# A minibinder for an Actinomycetes FAD-dependent oxidoreductase domain-containing protein

The target was an FAD-dependent oxidoreductase domain-containing protein from Actinomycetes.

Target sequence, possibly a single domain: MACERAGVVFHRVWAERLFLVRGRAAGVVTRDGAELAAGQIVLAGGSLSGQLAGVPDDVLPPVRPVKGQVLRLTVPKRYAPFLSRTVRAVVRGSQIYLVPRESGELVVGATSEELGWDTTVTAGGVYELLRDAHELVPGITELPLTETRAGLRPGSPDNAPLLGPTELDGLLLATGHFRNGVLLTPVTGDAMAHVLTTGELPDEARPFTPRRFSTAVLTEQSA

Starting binder sequence: HHDDGYNANAILLVDKETGRLEHAFLEGDEEPVDEFIRIFEAAEPDDNDAAALNLDDEVEASF

Computed backbone of the complex, before any changes:
Amino acid sequence: MACERAGVVFHRVWAERLFLVRGRAAGVVTRDGAELAAGQIVLAGGSLSGQLAGVPDDVLPPVRPVKGQVLRLTVPKRYAPFLSRTVRAVVRGSQIYLVPRESGELVVGATSEELGWDTTVTAGGVYELLRDAHELVPGITELPLTETRAGLRPGSPDNAPLLGPTELDGLLLATGHFRNGVLLTPVTGDAMAHVLTTGELPDEARPFTPRRFSTAVLTEQSA
Amino acid sequence: HHDDGYNANAILLVDKETGRLEHAFLEGDEEPVDEFIRIFEAAEPDDNDAAALNLDDEVEASF
């Protein structure tokens, strides 16, 4: 309802490709062949596995897949709310988070594995997550385990976010966050709003520019 | 906050003059995609500008 007041159209299907006009990003082409024009286009979110065609190879910095395994547990109503806040911790040198969801689920994550495009859930990954979660909250292992899943994070070479304009005029990034934090931080939201309206990143977000990997720096492709 | 096992990607088409979101192409797991749409649709009209693109994840950042 609010989106229709603003005229936003949500598409639950991926755009086929970017199109350019006079060397600048001008819109996308849908799978049905329709061209949707826009003054600015933002590539946002987690994995880039559903790549958008038409983006020149040298415009986007390398983003590598980083596998993260997670567990979904269910909190029965008699225990609700088991946790009221997200918990982040380091156990045995590894980061772990416990995220309560509005649905009544509790997400335990995540592993961090550089195994290319592999999304296999492994017994070892599940074991490590449960072991570390139990160390933090012993009662957590009493909860039903309802799903195990693995996904791919977009890892930039230095593991910092990619926020702001690319070298292709009209194309911006909001990606590269470890654990998909780009959509979760007020600083990121303010920075993106600022660059979308003024064309320049604010000083506090300048270190995250996609341009930090352009040209000579990209020859190493290391963090 | 998006969990690593719940992935969503977006292509956002933004009006350069107003900064408002006009189209969003969403791909990924059904729940994160639904959450993005739900939070955005619940926002105030002034929250539909570019800054509102990040409001759906702030609920998980309350530590």
């Amino acid at each position: 309802m609010a989106c229709e007041r603003a005229g936003v159209v949500f598409h639950r299907v991926w755009a086929e490709r970017l199109f350019l006009v006079r060397g600048r990003a001008a819109g996308v082409v849908t799978r049905d062949g329709a061209e949707l024009a826009a003054g600015q286009i933002v590539l946002a979110g987690g994995s880039l596995s559903g790549q958008l065609a038409g983006v020149p190879d040298d415009v986007l910095p390398p983003v590598r897949p980083v596998k993260g395994q997670v567990l979904r547990l269910t909190v029965p109503k008699r225990y609700a709310p088991f946790l009221s806040r997200t918990v982040r911790a380091v156990v045995r040198g590894s980061q772990i988070y416990l995220v309560p969801r509005e649905s009544g689920e509790l997400v335990v994550g995540a592993t961090s594995e550089e195994l290319g495009w592999d999304t296999t859930v492994t017994a070892g990954g599940v074991y490590e997550l449960l072991r570390d979660a139990h160390e933090l909250v012993p009662g957590i292992t009493e909860l039903p385990l309802t799903e195990t899943r693995a996904g791919l994070r977009p890892g930039s070479p230095d593991n910092a976010p990619l926020l702001g304009p690319t070298e292709l005029d009209g194309l911006l990034l909001a990606t590269g966050h470890f654990r998909n934090g780009v959509l979760l931080t007020p600083v990121t939201g303010d920075a993106m709003a600022h660059v979308l309206t003024t064309g320049e990143l604010p000083d506090e977000a300048r270190p995250f520019t996609p341009r930090r990997f352009s040209t000579a720096v990209l020859t190493e492709q290391s963090a | 906050h998006h969990d690593d096992g719940y992935n969503a990607n977006a292509i956002l088409l933004v009006d350069k003059e107003t900064g408002r979101l006009e189209h969003a192409f969403l791909e990924g797991d059904e729940e994160p995609v639904d959450e993005f749409i739900r939070i955005f649709e619940a926002a105030e009209p002034d929250d539909n500008d570019a800054a509102a693109l990040n409001l759906d994840d702030e609920v998980e950042a309350s530590f």

All structures and effects described here were predicted by computation, and none was verified by experiment.

## The first helix and the chain ends

The first candidate changed the binder's phenylalanine 40 to valine. In the first helix, the ring had rested against the target's Val8 and Phe10. The change was predicted to stabilize the complex, and the candidate became the parent sequence, the basis for further changes. Val40 kept both partners, while the binder shifted and its Ala50 left the target's Ala193. A smaller hydrophobic side chain may have let the helix settle more comfortably.

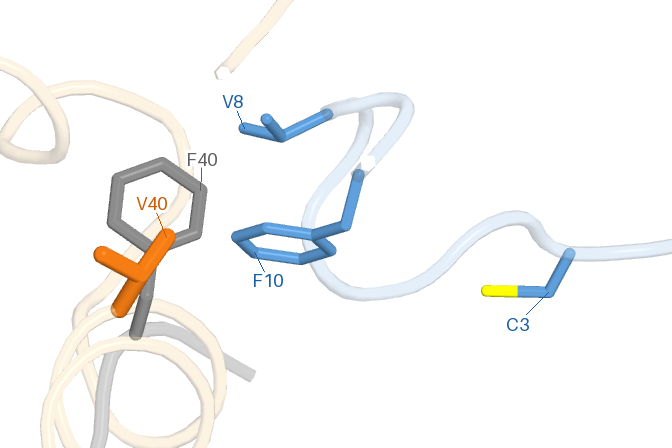
Phenylalanine 40 to valine beside the target's Cys3, Val8 and Phe10, with the old side chain gray, the new one orange and target residues blue. Each close-up shows one of several predicted models, with close polar atoms joined by dashes; the text goes by what most predictions agree on, which may be fewer bonds.

Near the binder's amino terminus, histidine 2 to lysine replaced a residue that had no lasting contact with the target. Computed binding went down sharply, and the binder could no longer be placed reliably. The histidine's contacts offered no explanation for so large a loss.

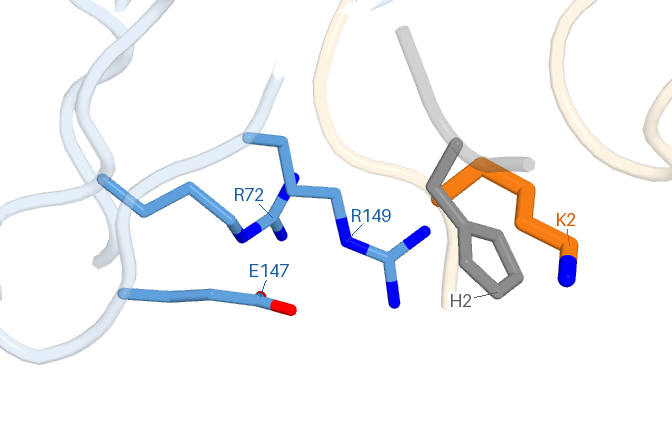
Histidine 2 to lysine, with the target's Arg72, Glu147 and Arg149.

At the binder's other end, phenylalanine 63 to lysine removed a ring that lay against the target's Arg88. Predicted binding was weaker. The binder moved, and the lysine only grazed the target's Thr86. An aromatic ring can stack on arginine, and a positively charged chain was probably a poor substitute.

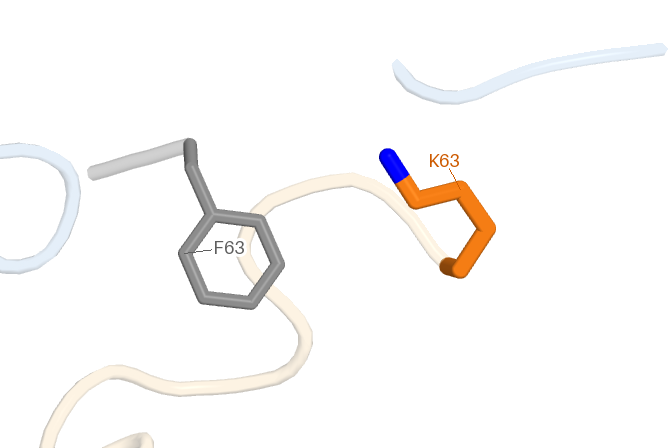
Phenylalanine 63 to lysine, with the old binder laid onto the new pose and no target residue near enough to draw.

## The second strand and the helices

The next candidate changed leucine 26 to glutamine in the binder's second strand, where the leucine's backbone was hydrogen-bonded to that of the target's His11. This was predicted to destabilize the complex severely, and no dependable bound arrangement emerged. Glutamine can make the same backbone bond, so the cause may have lain in the binder's own folding.

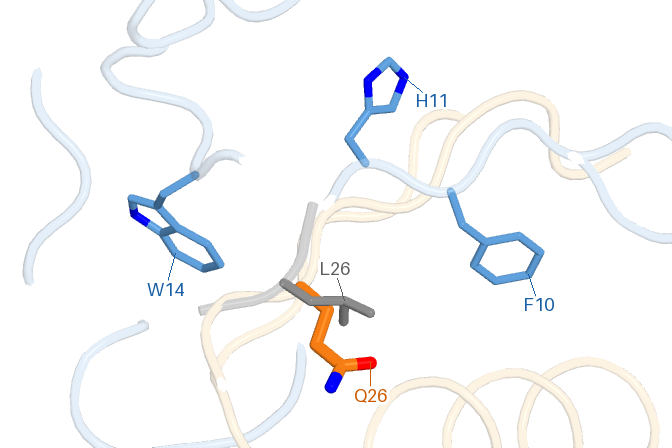
Leucine 26 to glutamine near the target's Phe10, His11 and Trp14.

Glutamate 31 to leucine and glutamate 58 to arginine were made together. The binder's Glu31 had sat near a like charge, the target's Glu105, while Glu58 in the binder's second helix had no regular partner. Predicted binding was much weaker, and the binder's position became uncertain. Any relief of repulsion was apparently outweighed, but neither change could be blamed alone.

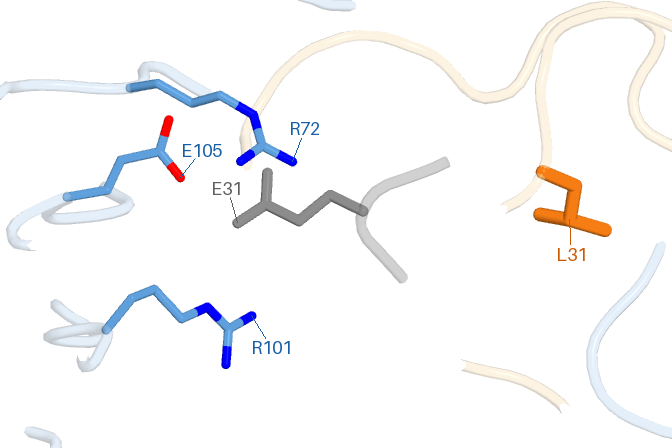
Glutamate 31 to leucine, laid onto the earlier pose, with the target's Arg72, Arg101 and Glu105.

Aspartate 57 to alanine altered another second-helix residue without a consistent target contact. Computed binding went up, and the change entered the parent sequence. Ala57 formed no lasting contact either, leaving the gain unexplained at the interface. Alanine's preference for helices, or the removal of a charge from an acidic stretch, may have helped.

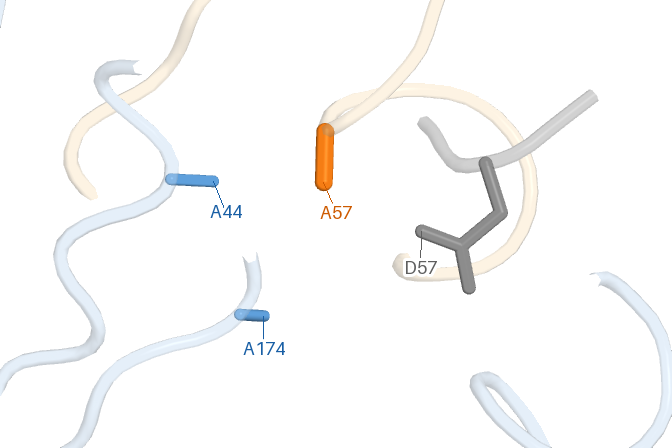
Aspartate 57 to alanine, with the old binder laid onto the new pose near the target's Ala44 and Ala174.

Back in the second strand, a candidate changed histidine 23 to threonine. The histidine had touched the target's Val9 and Leu36 and hydrogen-bonded to its His11. Predicted binding was weaker. Thr23 retained only Val9, probably being too short to reach the others. New interactions elsewhere, including a salt bridge from the binder's Asp4 to the target's Arg153, did not compensate.

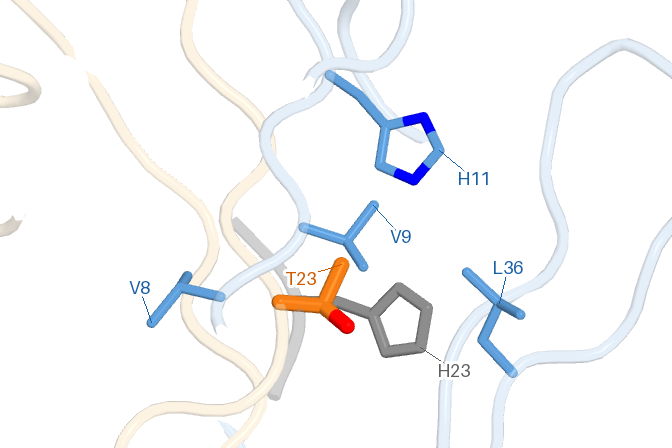
Histidine 23 to threonine among the target's Val8, Val9, His11 and Leu36.

## The terminal loops and the second helix

Asparagine 7 to threonine replaced a binder loop residue that brushed the target's Gly151 and Leu152. Computed binding was essentially unchanged, and the parent sequence was retained. Thr7 had no steady partner, although the binder's Gly5 and Val14 gained contacts. The asparagine's light touch seemed to have contributed little.

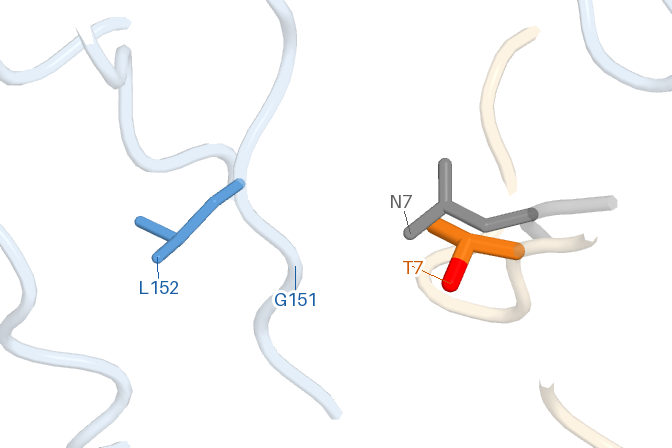
Asparagine 7 to threonine beside the target's Gly151 and Leu152.

Another candidate changed histidine 2 to glutamate. In this parent sequence, the histidine just reached the target's Arg101. The change was predicted to destabilize the complex, even though Glu2 formed a salt bridge with the target's Arg88. Both charges had thus fared worse than histidine here, for reasons the contacts did not reveal.

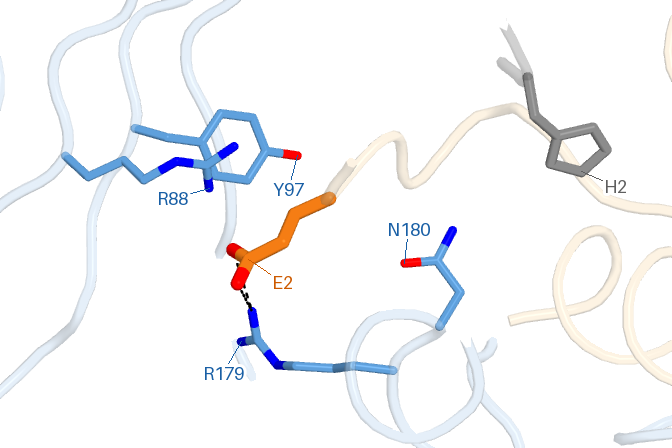
Histidine 2 to glutamate, with the old binder laid onto the new pose near the target's Arg88, Tyr97, Arg179 and Asn180.

In the second helix, aspartate 56 to valine altered a residue in glancing contact with the target's Ala44. Predicted binding was stronger, and the change was carried forward. Val56 packed against Ala44, the binder's Ala57 met the target's Thr188, and the binder's Glu60 hydrogen-bonded to the backbone of the target's Gly46. A nonpolar side chain probably suited the alanine's methyl group better than a carboxylate, letting the helix lie closer.

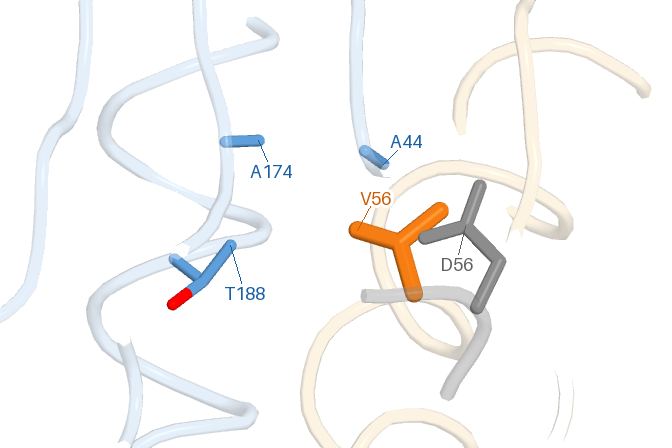
Aspartate 56 to valine near the target's Ala44, Ala174 and Thr188.

Phenylalanine 63 to arginine came next. The binder's Phe63 by now lay against the target's Gly68, Val70, Gly151, Leu152 and Arg153, with a backbone hydrogen bond to Arg153. Computed binding went down. Arg63 held none of these contacts, and the second helix lost some packing too. Together with the lysine result, this suggested that the position favored a nonpolar ring over a positive charge.

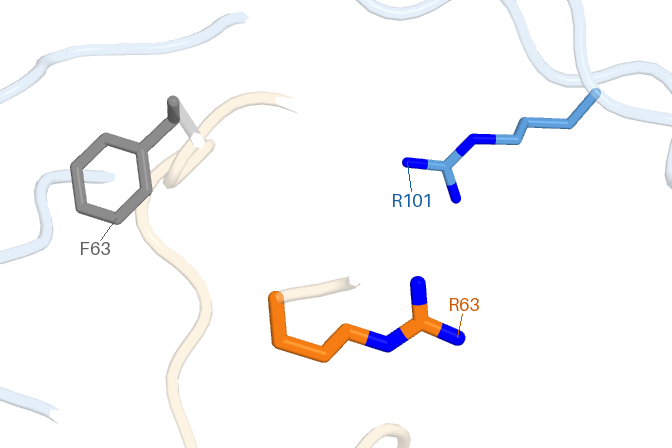
Phenylalanine 63 to arginine, with the old binder laid onto the new pose and the target's Arg101 drawn.

## The strand side chains

In the binder's first strand, leucine 13 to phenylalanine enlarged a side chain seated among the target's Val28, Leu36, Ala38 and Ile41. Predicted binding was far weaker. The ring kept those neighbors and added the target's Gly27 and Ala37. The extra contacts may have reflected crowding in a site that leucine already filled.

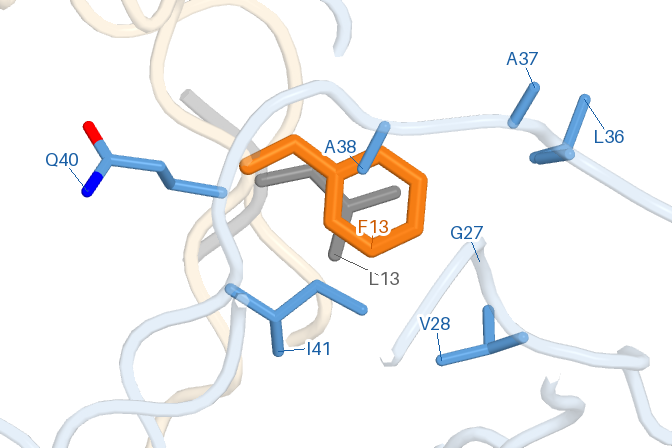
Leucine 13 to phenylalanine among the target's Gly27, Val28, Leu36, Ala37, Ala38 and Ile41.

Leucine 13 to glutamine placed a polar side chain in the same hydrophobic cluster. Computed binding went down, though less steeply. Gln13 hydrogen-bonded to the backbone of the target's Leu36 and touched its Ala38, but lost Val28 and Ile41. The site appeared to need both leucine's size and its nonpolar surface.

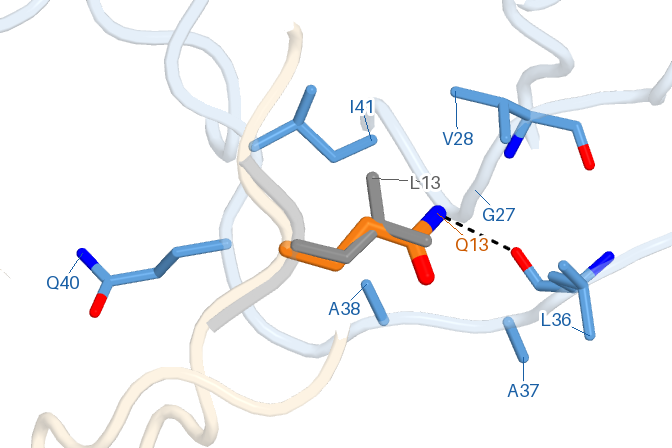
Leucine 13 to glutamine among the target's Val28, Leu36, Ala38 and Ile41.

On the second strand, phenylalanine 25 to arginine replaced a ring surrounded by the target's His11, Ala15, Val28, Thr30 and Leu36. The change was predicted to destabilize the complex greatly, leaving no trustworthy placement for the binder. Burying a charge in this largely nonpolar patch, shared with the binder's Leu13, was probably too costly.

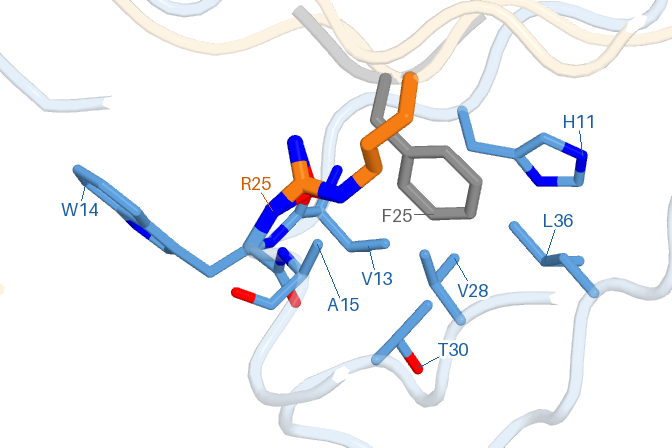
Phenylalanine 25 to arginine, with the target's His11, Ala15, Val28, Thr30 and Leu36.

## The helix faces and the amino-terminal loop

One candidate combined aspartate 34 to asparagine with glutamate 60 to arginine. The binder's Asp34 had formed a salt bridge with the target's Arg12, and Glu60 had hydrogen-bonded to the target's Gly46, Thr175, Gly176 and His177. Predicted binding was weaker. Asn34 made a hydrogen bond to Arg12 in place of the salt bridge, and Arg60 held only His177. Losing either carboxylate could have been responsible.

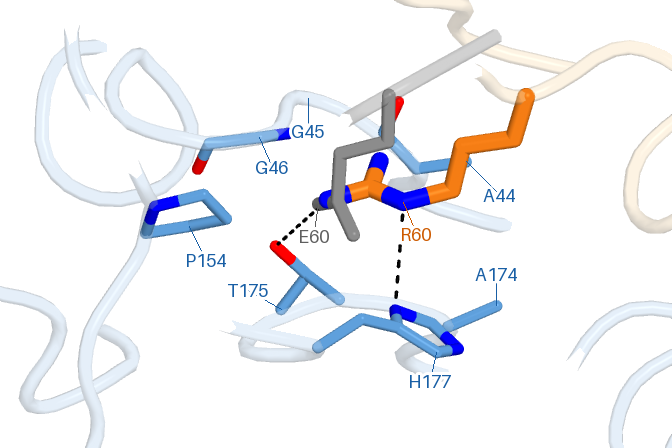
Glutamate 60 to arginine near the target's Gly46, Pro154, Thr175 and His177.

Isoleucine 37 to tryptophan enlarged a first-helix residue that leaned on the target's Phe10 and Arg12. Computed binding went down steeply. Trp37 kept both and reached the target's Cys3, but the binder's Glu41 and Val56 lost their packing on the target's Phe10 and Ala44, respectively. The bulky indole may have disturbed the seating of both helices.

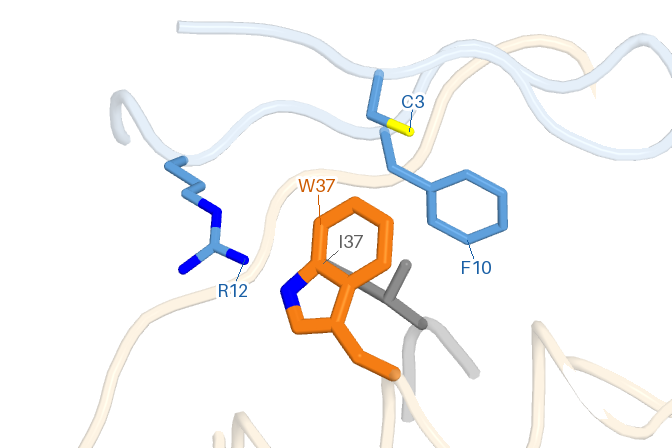
Isoleucine 37 to tryptophan beside the target's Cys3, Phe10 and Arg12.

Aspartate 3 to serine was paired with aspartate 49 to alanine. The binder's Asp3 had made a salt bridge to the target's Arg101, a backbone hydrogen bond to its Tyr97 and a contact with its Val99, whereas the binder's Asp49 had no steady partner. The pair was predicted to stabilize the complex and was kept. Ser3 lost the aspartate's contacts, and Ala49 only skimmed the target's Leu196. However, the binder's His2 and Gly5 gained backbone hydrogen bonds to the target's Arg101 and Arg72, respectively. A rearranged loop or a steadier second helix may have outweighed the lost salt bridges, which included those of the binder's Asp4, but the changes were not tested separately.

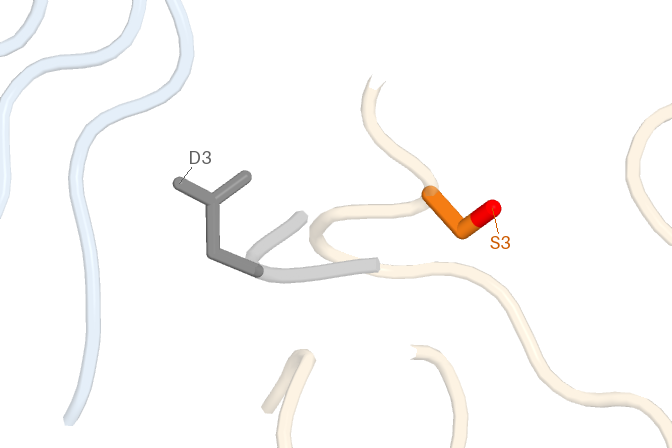
Aspartate 3 to serine, with the old binder laid onto the new pose and no target residue near enough to draw.

## The whole interface

That candidate was the best overall, carrying Ser3, Val40, Ala49, Val56 and Ala57. Its predicted binding was far stronger than that of the starting binder, and its interface was modelled with confidence.

Final binder sequence: HHSDGYNANAILLVDKETGRLEHAFLEGDEEPVDEFIRIVEAAEPDDNAAAALNLVAEVEASF

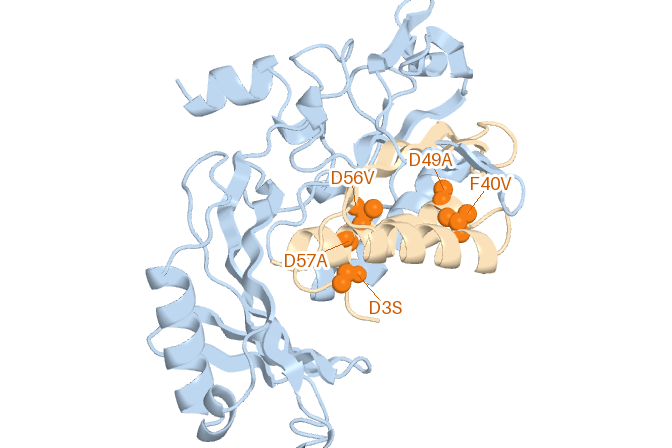
The final complex, with the target pale blue, the binder pale orange and the side chains that differ from the start as orange spheres.

The predictions favored a binder that paired its strands with the target's backbone, using binder residues 10, 12 and 14 along the target's Gln40 to Ala44, and residues 22, 24 and 26 along the target's Val9 to Val13. On those binder strands, they favored a medium-sized hydrophobic Leu13 and an aromatic Phe25 over the target's Val28 and Leu36, with histidine retained at binder position 23 and leucine at 26.

Elsewhere in the binder, the predictions preferred compact nonpolar side chains at 37, 40, 56 and 57, histidine at 2 and phenylalanine at 63. Carboxylates at 34 and 60 were supported only as a pair, as were Ser3 and Ala49. The predictions argued against large rings at 13 and 37, glutamine at 13 and 26, positive charge at 25 and 63, and either charge at 2, even where such a change added a contact.